# A minibinder at the surface of Immunity protein 50

The target was Immunity protein 50: MTLVEDLFTSQDYRRAAEPINWDPLKEQDALDDAQLLDCRVCPTANRAALLFEMRSALFYPMGNSALLVVRGLRSFQWDGVPQQQKLMAFSVVSSRPSRITDGGLRLELEFFPDGKVSVSGDRADFYLLEAHGIPEGPPGYPGRNLDQDRHELPSWNSDCTVLQSATTGAG

The starting binder was: MIEEMLERVLREMEEIARTAPSRAEMLRRLIELRERYKEEEVEVIEDPEERLEAKIALHKAFRDFFDEHGLYGHVKEVLR

The predicted pose of the binder on its target:
């Protein structure tokens, strides 16, 4: 029994049963069509995480959510624009992993309708997850009341199973 | 130039929806179409800002089409 937040708070990464088939820590645009739901930065643990909706992610035949954890955090930057009247999901249109000096990782994401994230650190873990208790398909956007639909989305306190994982950097 | 690309994409998506023999085949063909346009039309753009604008426009066209046809609710079931 694992909560999504347990993957963020653990100092040890947990190996999944399988390595990931299409690795977002190495492959350009692997996260296309995923949606960024939330992020956390913990300065005292020097760590950040990005939580993704994966039911719309066309490169992944399994999994409904994902968590990226960046450890030994060096930078985190969110560049967004205000949304107007409706809540919209931030869908990934570009994901670009790269290596930085001393063997670290940078991941740069760009979104529809707009927005960017850049995060870098000494190492990262990516977890492809099955969060329990949510529907097969994501909520429709726009036109839905997301406050009423929160139970249909993965969250930090969702029970989950780690389906596949990837790691870069020192273990 | 982006507008011309989008007009062609929309026509091809409509043709796929009209002619595909199953929802699974429709999804497969739509994904192949998007990846072809990304490779042949978007990634060849030299200016990075123009390239990003084209990526966003292409993404939006496919997202709108998927929403109209209720395709997102079946993506994992169909692609398995």

All structures here were computed, and the effect of each mutation was read from a prediction rather than measured.

## Helices 3 and 4 against the target's loops and strands

The first variant carried K76Q in helix 4 of the starting binder, the initial parent sequence. Lys76 had hydrogen-bonded to the backbone of target Met54, Ala57 and Tyr60 and lain against Arg55 and Pro61. The variant came out behind in the prediction and was dropped. Gln76 touched target Pro61 and Met62 and bonded to the Gly63 backbone instead, while binder His59 lost contact with target Asp33, Ser91 and Phe112. A neutral amide was probably a poor substitute for an ammonium group among backbone carbonyls.

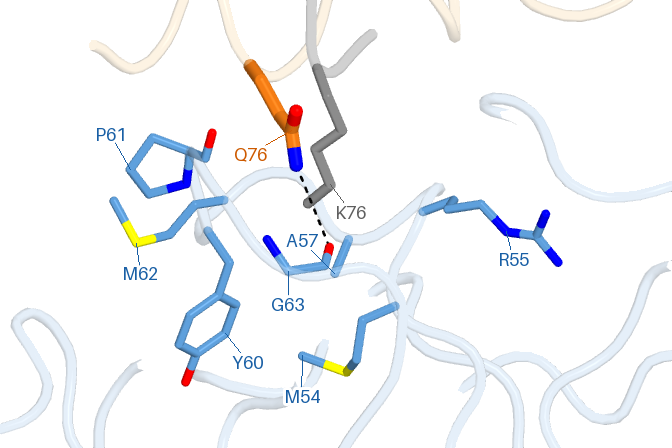
K76Q, with the old side chain in gray, the new one in orange and target residues, including Met54, Ala57, Tyr60 and Gly63, in blue. Here and below, any dashes link polar atoms that lie close in one sampled model; some don't hold up in repeat predictions, and the text doesn't count them.

F66H, in helix 3, replaced a phenylalanine that rested on target Leu58. Predicted affinity fell, and Phe66 was kept. The variant could not be placed on the target with confidence. The more polar imidazole may have been less suited to nonpolar packing, whether against Leu58 or within the binder.

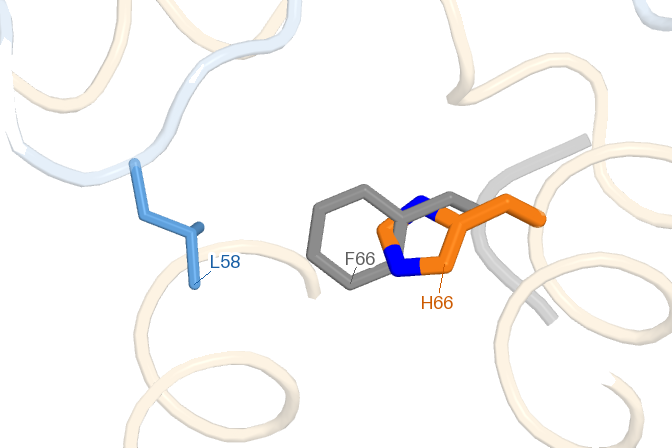
F66H beside target Leu58.

In the same helix, I56L altered a residue that only grazed target Val93, Phe111 and Phe112. The prediction was essentially unchanged, so the parent sequence stood. Leu56 settled against Val93 and Phe112, but binder Leu52 left target Glu110 and binder Lys55 lost its salt bridge to target Asp29. Gains and losses may have canceled.

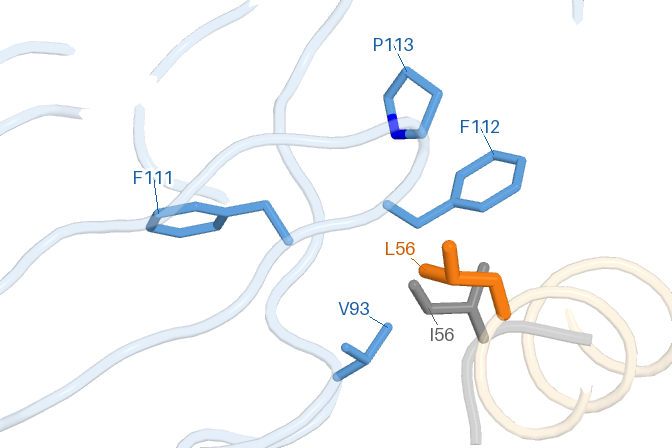
I56L with target Val93, Phe111, Phe112 and Pro113.

## Helix 2 near target Asp33 and Leu58

R34Y put an aromatic ring in place of binder Arg34, which formed a salt bridge with target Asp33. This variant came out far behind in the prediction and was discarded. No reliable binding mode emerged, leaving the cause uncertain, although a bulky, rigid ring may have been hard to fit near Asp33 and Leu58.

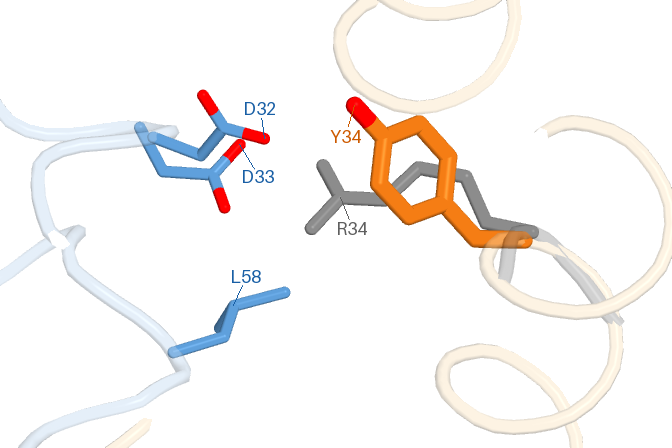
R34Y, overlaid on the parent's pose, with target Asp32, Asp33 and Leu58.

The next variant combined R34E with E43N, changing both the arginine paired with target Asp33 and a glutamate lying near the like charge of target Asp29. Predicted affinity fell steeply, and neither mutation was retained. The modelled complex was uncertain. Repulsion between Glu34 and Asp33 was a plausible cause, but the two mutations were not separated.

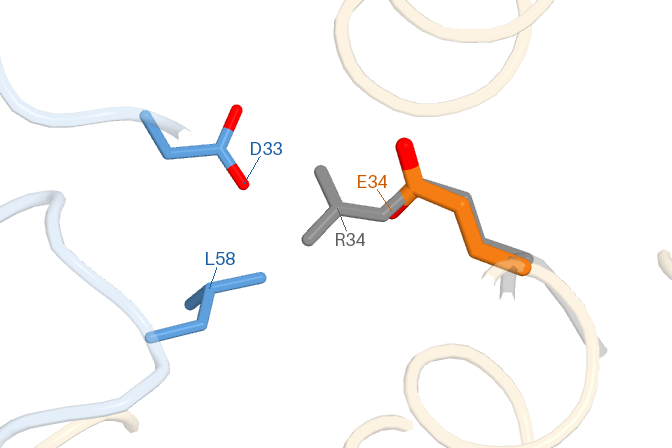
R34E near target Asp33 and Leu58.

Binder Ile31, another neighbor of target Leu58, was exchanged in I31D. The result was a large fall in predicted affinity, and the parent sequence stayed. The variant found no well-defined position on the target. A carboxylate against a leucine would give up water without gaining a polar partner, which probably accounted for the loss.

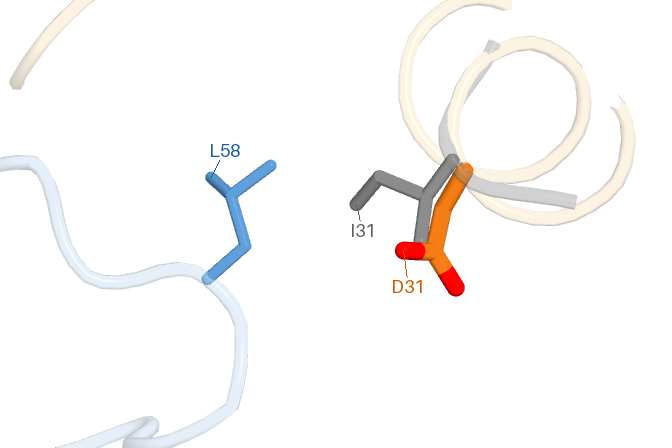
I31D, superimposed on the parent's pose, beside target Leu58.

## Helix 1 and the binding faces of helices 2 and 3

L6I and E14A were introduced together in helix 1, where neither original residue touched the target consistently. The variant came out ahead in the prediction and became the parent sequence. The new side chains also stayed clear of the target. Elsewhere, binder His59 gained a hydrogen bond to target Ser91 but stopped packing against Asp33, and binder Phe66 lost its contact with target Leu58. These shifts did not clearly explain the gain, and neither mutation could be credited alone.

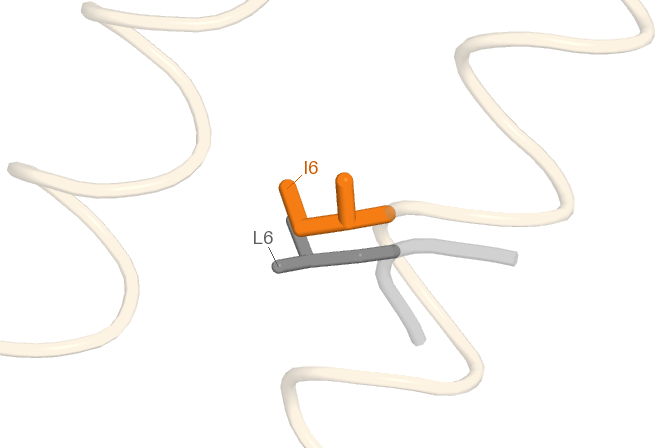
L6I, with no target residue close enough to be drawn.

F66K placed a charge at a binder position that now had no persistent target contact. Predicted affinity dropped sharply, so Phe66 remained. No dependable complex was obtained. Taken with F66H, this suggested that the position needed a hydrophobic side chain, perhaps to support the binder's own helices.

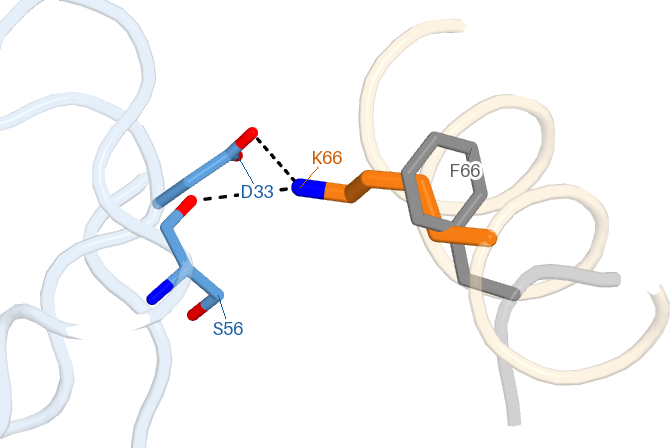
F66K with target Asp33 and Ser56.

K38F and K60F together replaced the binder lysines that formed a salt bridge with target Asp32 and lay on target Phe112, respectively. The pair came out behind in the prediction and was set aside. Phe38 made no lasting contact, whereas Phe60 still met Phe112. Binder Lys55 took up a salt bridge to Asp32, but the hydrogen bond from binder His59 to target Ser91 disappeared. Removing positive charge beside an acidic surface may have been costly, though either mutation could have been responsible.

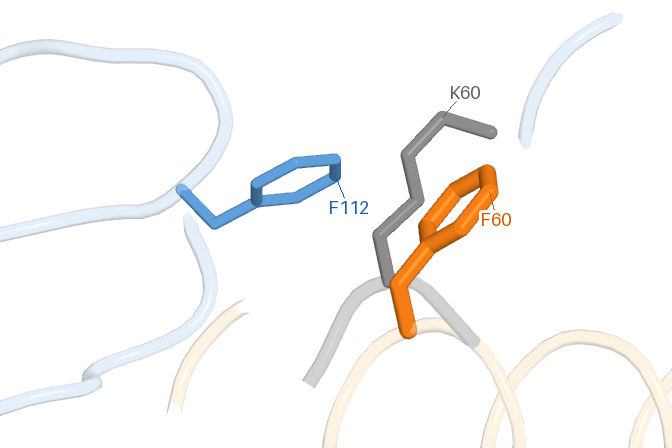
K60F against target Phe112.

H59K and R63D changed neighboring turns of helix 3. Both original residues hydrogen-bonded to target Ser91; His59 also packed against Ser91, Val93 and Phe112, and Arg63 against Tyr141. Predicted affinity fell a long way, and both mutations were rejected. The binder's placement became unreliable. Loss of the histidine's fit against the strands, or a new negative charge near an acidic target, could each have contributed.

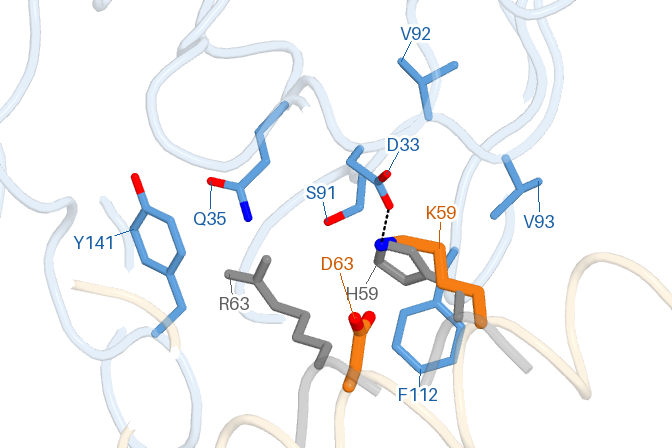
H59K and R63D with target residues including Asp33, Ser91, Val93, Phe112 and Tyr141.

K60M then changed the binder lysine lying on target Phe112 by itself. The variant finished behind its parent in the prediction and was not kept. Met60 preserved the contact, but binder His59 lost both its bond to target Ser91 and its packing on Phe112. As with the phenylalanine tried there, a more hydrophobic residue at position 60 seemed to offer no advantage, and the lysine's charge may have mattered.

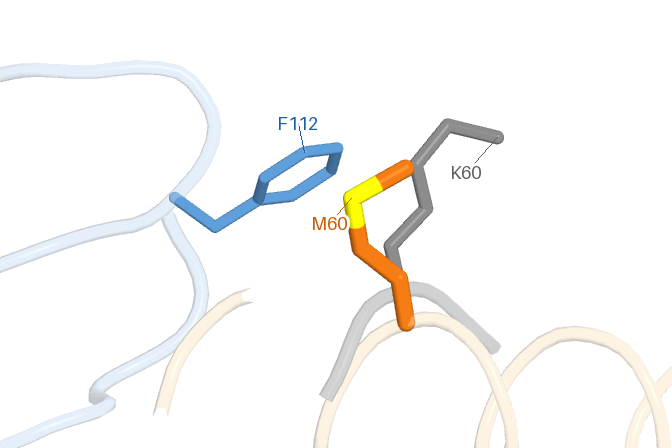
K60M against target Phe112.

## Around target Asp33, Glu110, Phe112 and Pro61

R34N substituted a short, neutral amide for the binder arginine paired with target Asp33. Predicted affinity rose, and the variant became the parent sequence. Asn34 lay against target Leu58, while binder Lys38 gained a salt bridge to Asp33 and binder Lys55 packed against target Val93. The arginine's salt bridge was thus replaceable. A compact, uncharged residue apparently let Lys38 take over, without the bulk of tyrosine or the negative charge of glutamate.

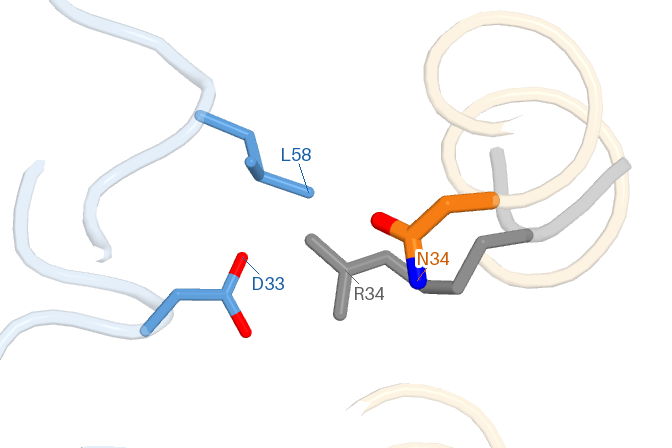
R34N with target Asp33 and Leu58.

L52H, in helix 3, replaced a leucine that leaned on target Glu110. The variant drew level in the prediction and was not carried forward. His52 kept the contact and added a hydrogen bond to Glu110. That bond may simply have replaced bonds to water, leaving little net gain.

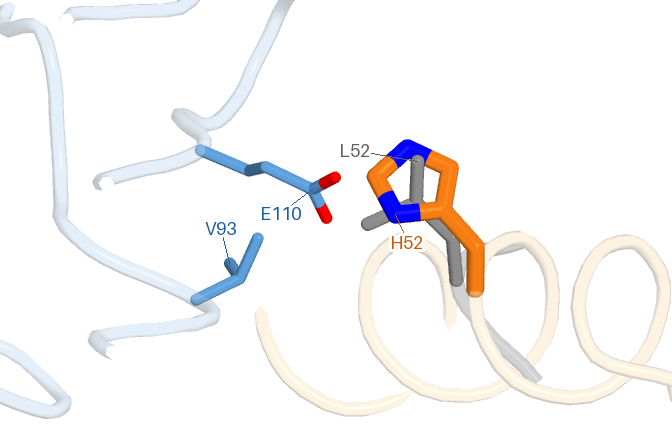
L52H with target Val93 and Glu110.

R63T and K76R were tested as a pair. Binder Arg63 had bonded to target Ser91 and touched Tyr141, and binder Lys76 had bonded to the backbone of target Met54, Ala57 and Tyr60. The variant came out far behind in the prediction, leaving the parent sequence in place. Its docking was too uncertain to interpret. The broad guanidinium group may have fitted the loop poorly, or threonine may have lacked the reach of Arg63, but the effects could not be disentangled.

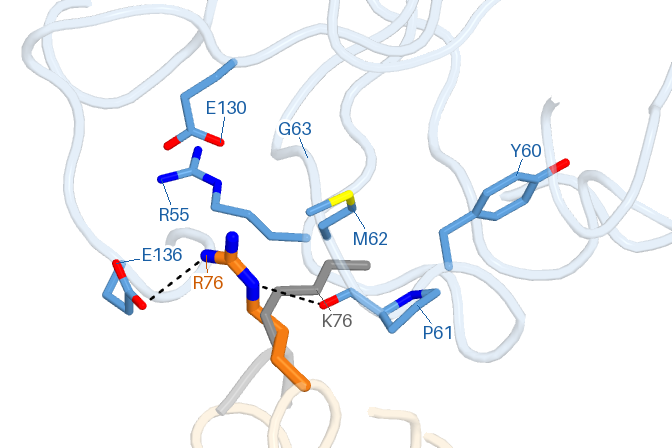
K76R near target Arg55, Tyr60, Pro61, Met62 and Gly63.

I56K introduced a charge at binder Ile56, which by then packed against target Val93 and Phe112. This variant came out ahead in the prediction and was adopted. Lys56 retained the Phe112 contact and formed a salt bridge with target Asp114, while binder Glu35 and Phe66 regained contact with target Phe59 and Leu58, respectively. Lysine probably suited the site because its methylene chain could cover the ring while its tip reached a carboxylate, something leucine could not offer.

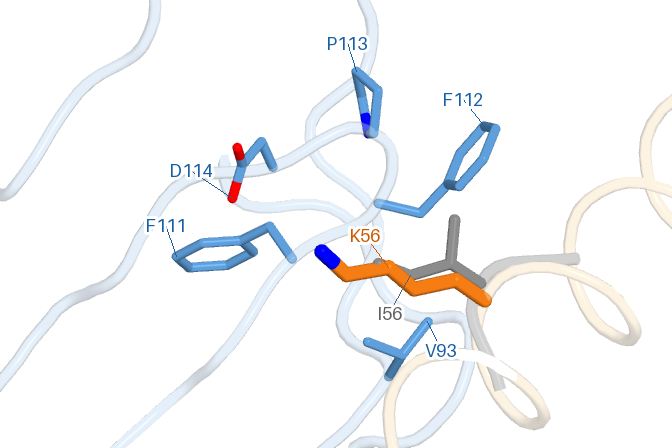
I56K with target Val93, Phe111, Phe112, Pro113 and Asp114.

L79N, near the end of helix 4, replaced a leucine in contact with target Pro61. Predicted affinity held about steady, and Leu79 was retained. Asn79 made the same contact, suggesting that this peripheral site did not depend on a hydrophobic side chain.

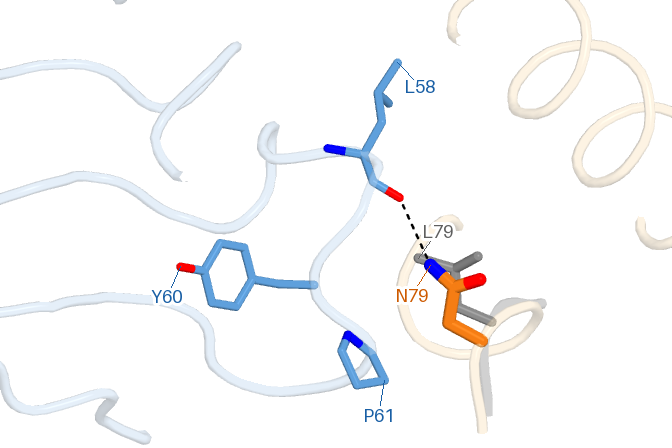
L79N with target Leu58, Tyr60 and Pro61.

## The interface as a whole

The best design carried L6I, E14A, R34N and I56K. It came out far ahead of the starting binder in the prediction, with a confidently modelled interface.

Its sequence was: MIEEMIERVLREMAEIARTAPSRAEMLRRLIELNERYKEEEVEVIEDPEERLEAKKALHKAFRDFFDEHGLYGHVKEVLR

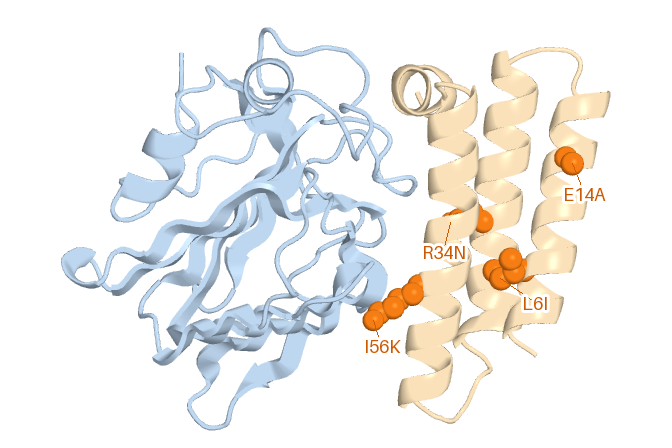
The final complex, with the target in pale blue, the binder in pale orange and the side chains that differ from the start as orange spheres.

The predictions favored nonpolar cover for target Leu58, supplied by binder Ile31, Phe66 and Val75, with a compact, neutral Asn34 alongside. They also favored lysines facing the target's acidic loops: binder Lys38 at Asp32 and Asp33, Lys55 at Asp29 and Asp32, and Lys56 at Asp114. Target Phe112 was well served by the long side chains of binder Lys56, Lys60 and Arg63. Binder His59 bonded to target Asp33 and Ser91 and appeared worth preserving with Arg63, although neither was mutated alone. Binder Lys76 was preferred against the backbone of the target loop from Met54 to Tyr60.

Binder positions 52 and 79 tolerated the polar residues tried. The predictions argued against an acid at position 31, polar or charged residues at 66, a bulky ring and probably an acid at 34, and the replacement of Lys60 by a hydrophobic residue or Lys76 by glutamine.